# Reading a minibinder's interface with a GIN domain

The binder covers a row of glycine-rich loops, the strands beside them and a helix bearing hydrophobic side chains. This surface belongs to a putative auto-transporter adhesin head GIN domain-containing protein from Spirosomataceae.

Target sequence: MRKIRSVFVLLLTSVSSMVLAQQSQDVTLQSFNKIDMQGIMQVELVKGKVNKITTEALNGANLEDLTVAVSGDELSVKTKIFKQLTDKDNNKRKANTQKLFKVRVEYISDLSSIKVGRGAELEAQQTLSGNRLLIDATSGATVKLNMNVNNLELSSVQGAIVNLAGKAQFQQTRVNTGGELYAYNLVSEDIEIKANTGGVAQVSASKTLDASAWTGGTINYKGNPTQRNVKSNLGGEVRSN

Starting minibinder, 67 residues: MKKRFFVIKMKLEKEDEILVLLTPFYMKGKKLKRDPSYARMTEEELEELVKKYKKEGFEVQIFDDLN

Here is the predicted structure of the unmutated complex.
Amino acid sequence: MRKIRSVFVLLLTSVSSMVLAQQSQDVTLQSFNKIDMQGIMQVELVKGKVNKITTEALNGANLEDLTVAVSGDELSVKTKIFKQLTDKDNNKRKANTQKLFKVRVEYISDLSSIKVGRGAELEAQQTLSGNRLLIDATSGATVKLNMNVNNLELSSVQGAIVNLAGKAQFQQTRVNTGGELYAYNLVSEDIEIKANTGGVAQVSASKTLDASAWTGGTINYKGNPTQRNVKSNLGGEVRSN
Amino acid sequence: MKKRFFVIKMKLEKEDEILVLLTPFYMKGKKLKRDPSYARMTEEELEELVKKYKKEGFEVQIFDDLN
Repeated sequence: MRKIRSVFVLLLTSVSSMVLAQQSQDVTLQSFNKIDMQGIMQVELVKGKVNKITTEALNGANLEDLTVAVSGDELSVKTKIFKQLTDKDNNKRKANTQKLFKVRVEYISDLSSIKVGRGAELEAQQTLSGNRLLIDATSGATVKLNMNVNNLELSSVQGAIVNLAGKAQFQQTRVNTGGELYAYNLVSEDIEIKANTGGVAQVSASKTLDASAWTGGTINYKGNPTQRNVKSNLGGEVRSN
Repeated sequence: MKKRFFVIKMKLEKEDEILVLLTPFYMKGKKLKRDPSYARMTEEELEELVKKYKKEGFEVQIFDDLN
């Protein structure tokens, strides 16, 4: 009786995914106003009073495969080499949709640069603010942000998807190589936008629009800008909605 | 809009296999639907997968990772 019960308890406690379920770290960071997120992860930005990152390994991932560094004023969070998690599965060729890491970044300074790639998904709890913001989404990344900024520079390429809302004074946007932008809810006074190579964009301009689409690029715009310069070539398309 | 299949190839350091981000795209009504996933495979296995998507009527685009 007690012998069986003791073995059962040892098995439960020794197998208790407590190490795996507790694979979470809080790290105080040096100052930064630029971020670069690369790899299969879910990122949440939270503006606060400290510079801190919380990382959590999910679905059998190890935090050792996630590199966190601040160099200069840039926080970099990258998956090291992507370990073959499916080596332990019967079907390593089966596509996987599971998240591997959850990353929460608490920041003090207004961000000036957000780079997201290699399938990373990023959103923010608060509206981003500041004078200048660069967003660079690549390689299947997903971005969802609200903002109130003066100057927005945005690139969405290689199947990245960017969803934006809020306000900007000047927006300079490129979508190409299958990149996508959904920003009807981001009202921008002046927009310069280029779409090519299957890039697709939705934007909203209130004062001026300079739009060029070529090589299968598509730009859809809302608003009634009083000044418009619209060019399309080589199967490119610019539409008013 | 035609069905599209985007593949992002990421070469793994000192590995014979690659990591791929696989994103089939298609319209369902007014909404763009995509089903992103990832897998580790050989180049030959990717070629076979691409052939399968082409047979299913997808336009396939393959990109090398820029990062």

Every structure and effect described here comes from a computational prediction of the interface, not from measurement. Each round makes substitutions in the binder and is compared with the running best.

## The glycine-rich loops and their neighbors

Round 1. What does F6→Q do in the binder's first strand?

Prediction: Binding is modelled as much stronger. F6 rests against target G159 and G178, while glutamine stays against G159 and hydrogen-bonds to its backbone. Glycine leaves backbone polar groups accessible, which probably suits an amide. Binder R34, P36 and Y38 also gain contacts, and this design becomes the running best.

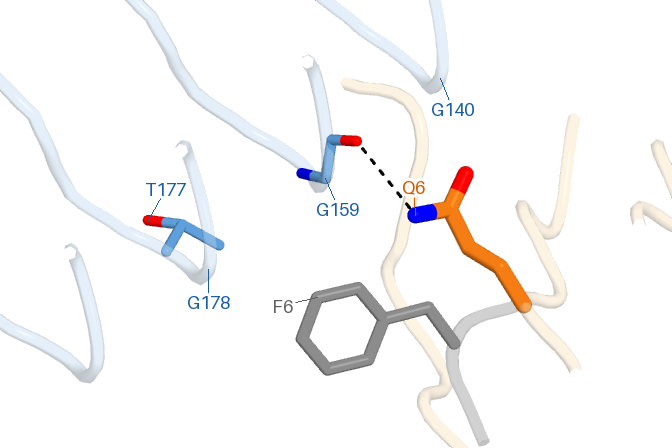
F6→Q, with the old side chain gray, the new one orange, and target G140, G159, T177 and G178 blue. Dashes in these pictures mark polar contacts in a single prediction; the text counts only contacts that most of the models share.

Round 2. How does F25→W/R34→M/R40→N/N67→Q fare?

Prediction: The predicted effect is strongly negative. In the third strand, R34 hydrogen-bonds to the backbone of target G119 and G140 and forms a salt bridge with E121. Methionine retains only the contact with target T142. That loss is a likely cause, though the substitutions are not separated. W25 still meets target I161, and Q67 gains a hydrogen bond to target R118.

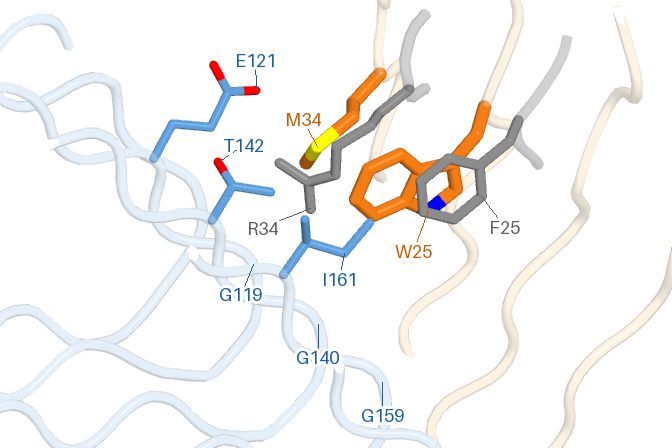
R34→M and F25→W near target G119, E121, G140, T142 and I161.

Round 3. What follows from L21→K/F63→W/D64→N/D65→S?

Prediction: Predicted binding is much weaker. The binder cannot be placed reliably, so its new contacts are unknown. In the running best, L21 lies against target I40 and R118, F63 covers the target loops at Q158 and T177, and D65 pairs with R118. Disturbing any of these could matter.

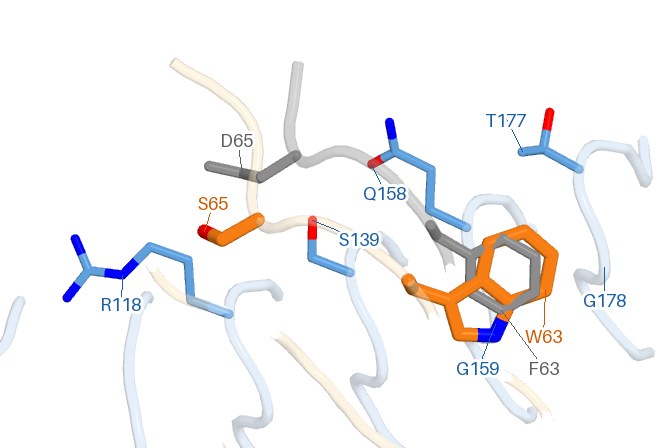
F63→W and D65→S with target R118, S139, Q158 and T177.

Round 4. Does R40→K, in the fourth strand, change anything?

Prediction: The predicted effect is neutral. Arginine leans on target N91, whereas lysine only grazes target L85, suggesting that the N91 contact is dispensable.

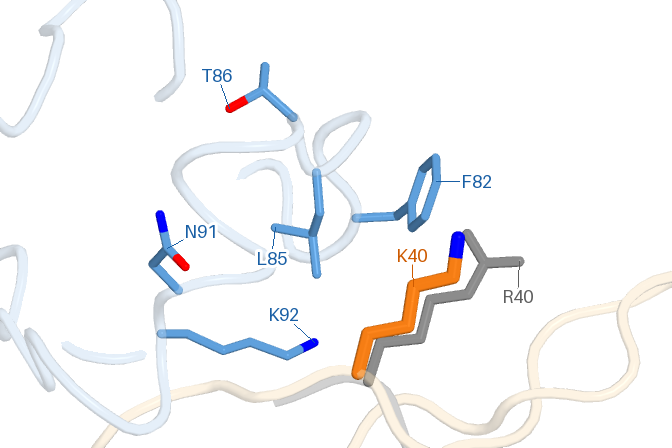
R40→K beside target L85 and N91.

Round 5. What is expected of R34→N/R40→T/D64→T/N67→Y?

Prediction: Predicted binding is weaker. Asparagine appears too short to reproduce the R34 network, hardly reaching target E121 and T142. T64 keeps the main-chain hydrogen bond to target Q158 and Y67 adds one to target R118, while T40 makes little contact.

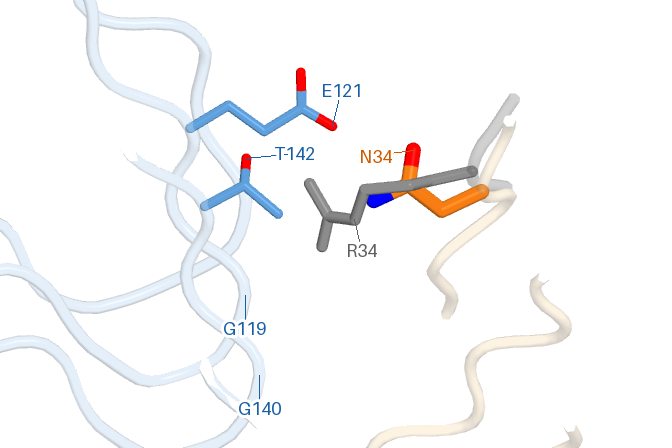
R34→N facing target G119, E121, G140 and T142.

Round 6. How does R34→T/Q61→Y/D64→L/N67→Y compare?

Prediction: This set has a negative predicted effect. Threonine hydrogen-bonds to target E121 but offers neither the salt bridge nor arginine's bonds to the loop backbone. Length and charge both seem useful at position 34, although each replacement comes with other substitutions.

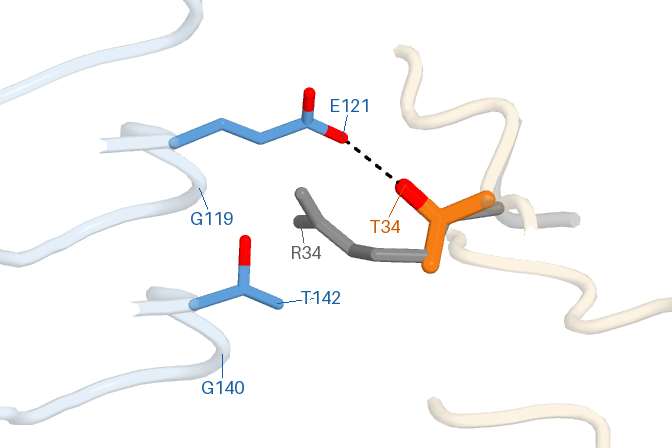
R34→T with target G119, E121, G140 and T142.

## The binder's helix and the interface rim

Round 7. What happens with K55→R in the binder's helix?

Prediction: Predicted binding is essentially unchanged. Neither side chain has a lasting contact with the target, and the charge is conserved.

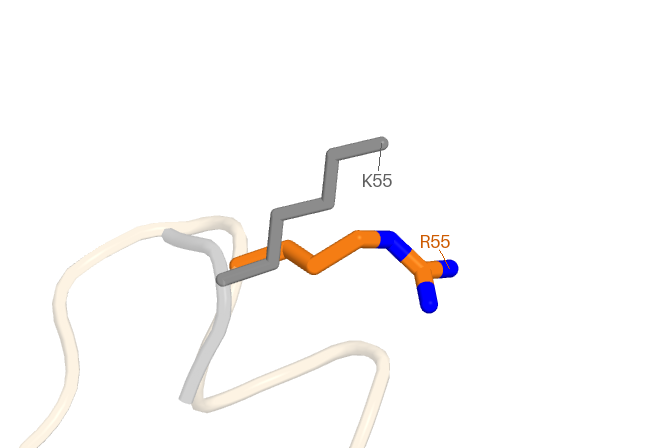
K55→R, with no target residue near enough to draw.

Round 8. What does S37→E do in the fourth strand?

Prediction: The effect is predicted to be neutral. Serine's hydrogen bond to target N96 disappears and glutamate merely brushes target I40, so that bond probably contributes little.

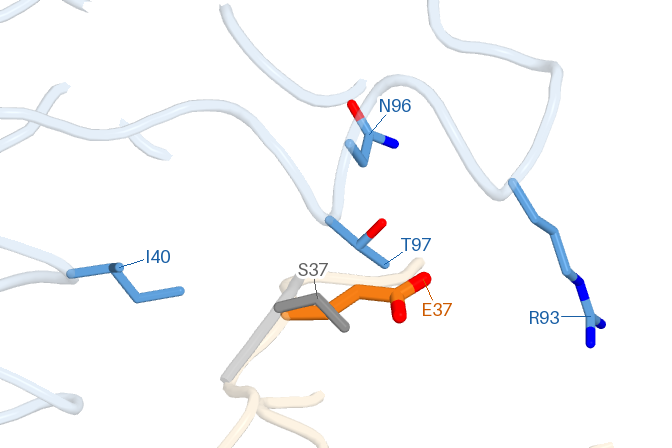
S37→E near target I40, R93, N96 and T97.

Round 9. How does R4→Y fare in the first strand?

Prediction: Weaker binding is predicted. R4 forms a salt bridge with target E180, whereas uncharged tyrosine finds no stable partner. Binder L19 also loses touch with target F82. This single substitution suggests that a positive charge at position 4 is useful.

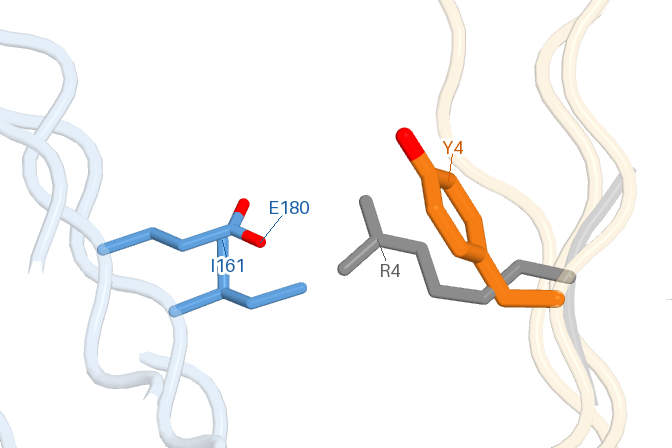
R4→Y beside target I161 and E180.

Round 10. What about K11→R, further along that strand?

Prediction: Predicted binding stays level. Arginine settles against target F82, which lysine scarcely reaches. The binder also shifts and its L66 leaves target Q158, so gains and losses may cancel.

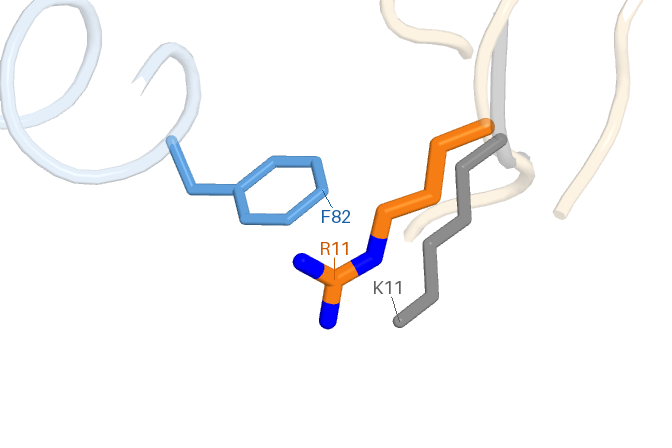
K11→R next to target F82.

## The binder's sheet and tail

Round 11. What results from L21→I/F63→I/D65→E/L66→F?

Prediction: Little change in binding is predicted. I21 keeps target R118 but loses I40, I63 covers less of the target loops, and F66 loses target Q158. E65 preserves the salt bridge to target R118 and the hydrogen bond to S139, which may help explain the tolerance.

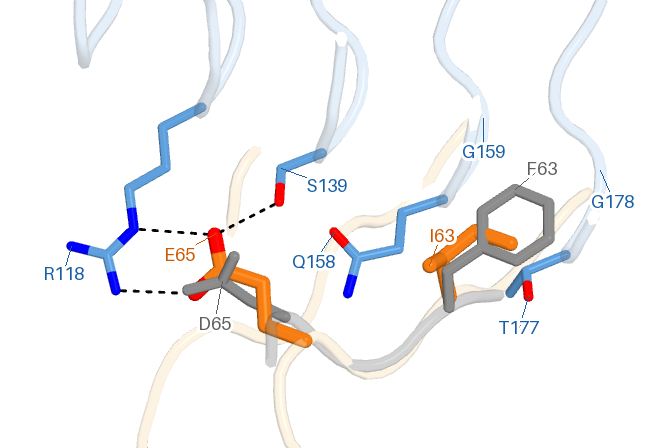
F63→I and D65→E among target R118, S139, Q158 and T177.

Round 12. Does L66→E in the tail alter the outcome?

Prediction: The predicted effect is neutral. Both side chains lie against target Q158, so this contact apparently does not require a hydrophobic residue.

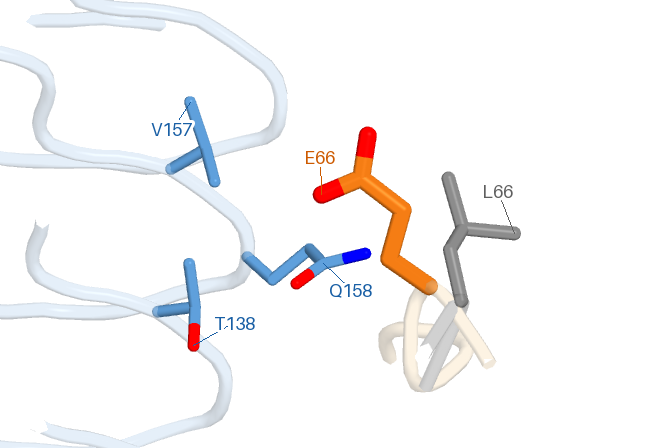
L66→E with target T138, V157 and Q158.

Round 13. What does the charge reversal E13→K do?

Prediction: Binding is predicted to stay about the same. Neither charged residue engages the target steadily from this first-strand position.

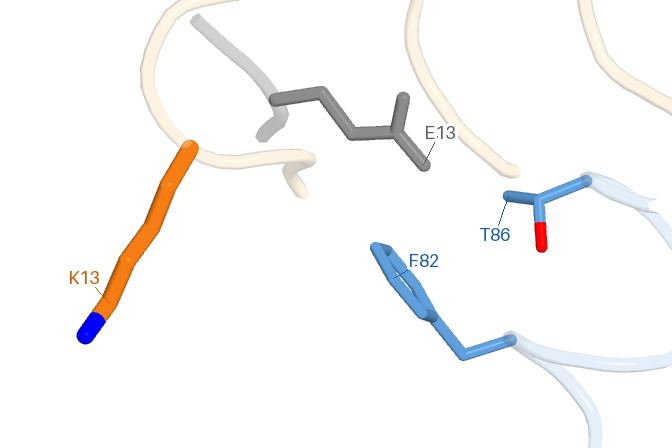
E13→K near target F82 and T86.

## The target's helix and the area around its I40

Round 14. How does E17→S/P36→W/S37→Y/Y38→W fare?

Prediction: A large negative effect is predicted. W38 still contacts target I40, I81 and L85 but lacks tyrosine's hydrogen bond to the I40 backbone. W36 reaches target E121, while binder R34 loses target G119 and T142. The added bulk may disturb the R34 network, though no single substitution can be blamed.

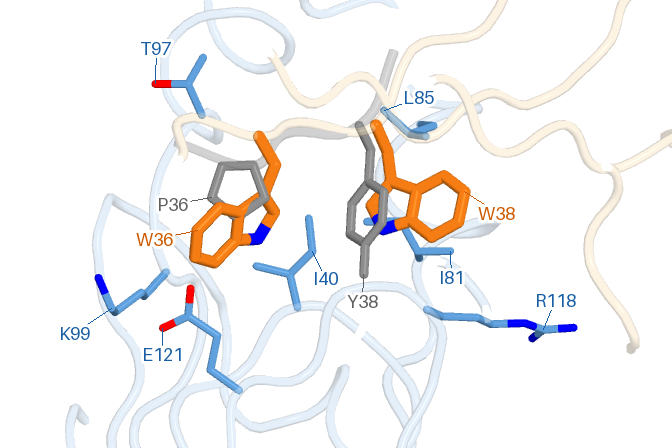
Y38→W and P36→W with target I40, I81, L85, R118 and E121.

Round 15. What follows from L21→V/Q61→L/D64→R/N67→H?

Prediction: Predicted binding weakens. In the second strand, the shorter valine keeps target I40 but loses R118. R64 retains the main-chain bond to target Q158, and H67 adds one to R118. The contacts do not clearly identify a cause.

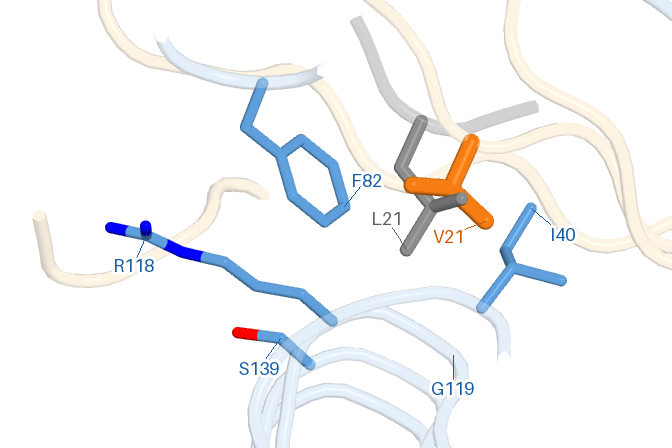
L21→V near target I40, F82 and R118.

Round 16. What is expected of R4→K/E13→L/F25→Y/R40→K?

Prediction: The predicted effect is positive. L13 gains a contact with target F82, a plausible hydrophobic match that neither glutamate nor lysine makes. K4 keeps the salt bridge to target E180, Y25 stays on target I161, and binder D65 gains a main-chain bond to target R118. R40→K is neutral alone, and the other contributions are not isolated. All four substitutions join Q6 in the running best.

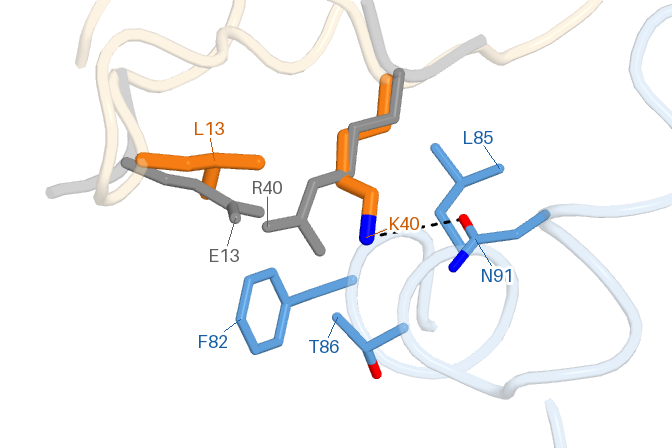
R40→K and E13→L beside target F82, L85, T86 and N91.

## The target loops at R118 and S139

Round 17. What does S37→L/A39→L/K40→L/D65→L do?

Prediction: Binding is modelled as weaker. L65 touches target Q158 but gives up aspartate's salt bridge to R118 and hydrogen bond to S139. L40 meets target L85, while binder Y38 trades its bonds to target I40 and T79 for one to R118. The lost polar contacts probably outweigh the new packing.

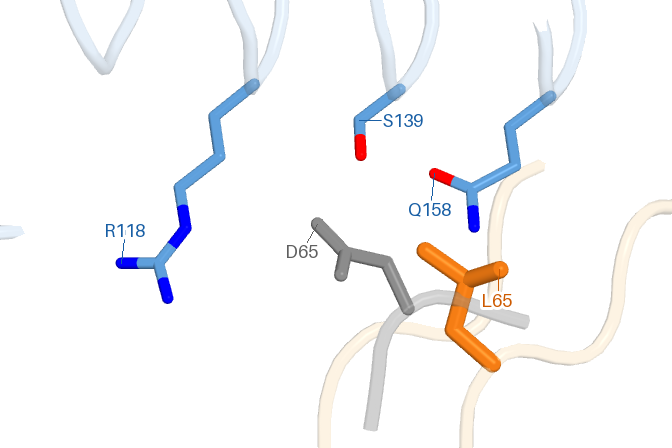
D65→L with target R118, S139 and Q158.

Round 18. How does D65→E fare by itself?

Prediction: Its predicted effect is negative. Glutamate keeps the hydrogen bond to target S139 but loses both the salt bridge and the main-chain bond to R118, and binder D64 loses its bond to target Q158. In round 11, glutamate keeps the salt bridge, so whether its extra length fits seems to depend on the surrounding residues.

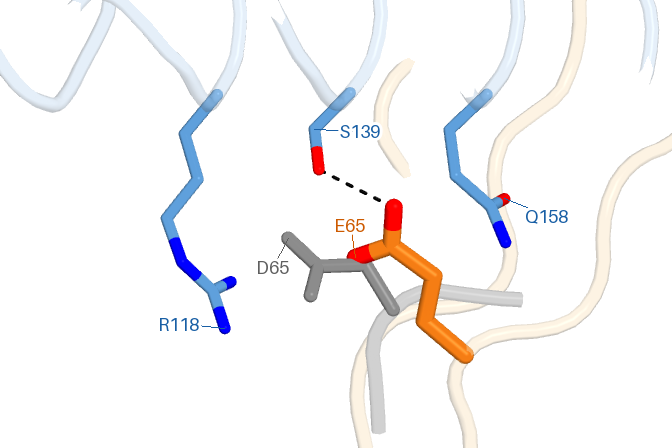
D65→E facing target R118, S139 and Q158.

## The whole interface

The best design comes from round 16 and carries R4→K/F6→Q/E13→L/F25→Y/R40→K. Its interface is modelled with confidence, and its predicted binding is much stronger than that of the start.

Final sequence: MKKKFQVIKMKLLKEDEILVLLTPYYMKGKKLKRDPSYAKMTEEELEELVKKYKKEGFEVQIFDDLN

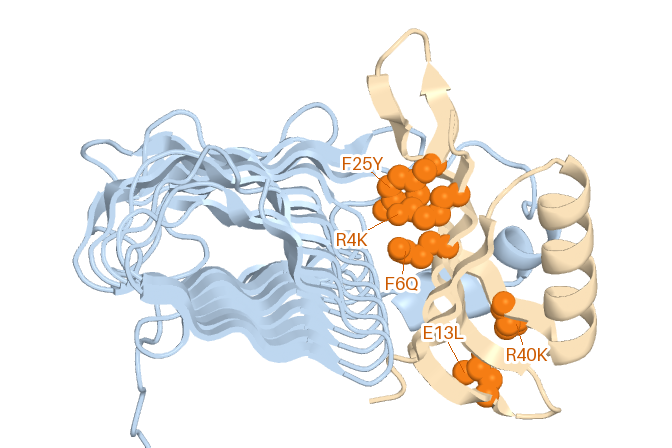
The final complex, with the target pale blue, the binder pale orange and side chains that differ from the start as orange spheres.

The predictions favor a binder that meets the target's exposed loop backbone with hydrogen-bonding side chains. The clearest case is glutamine at position 6, against target G159. Arginine at 34 reaches target G119, G140 and E121, and tyrosine at 38 bonds to target I40 and T79, though the evidence for both comes from grouped substitutions. The predictions also favor a positive residue at 4, opposite target E180, and aspartate at 65, opposite target R118 and S139.

Nonpolar packing surrounds these bonds in the favored design. Binder M10, L13 and L19 cover the target helix at I81, F82 and L85. Binder L21 sits on target I40 and R118, and aromatic rings at 25 and 63 lie on target I161 and the loops near Q158.

Binder positions 37, 40, 55 and 66 tolerate the single substitutions tried. The predictions argue against removing the charge at 4, 34 or 65, lengthening D65 on its own, or filling positions 36 to 38 with larger aromatic residues.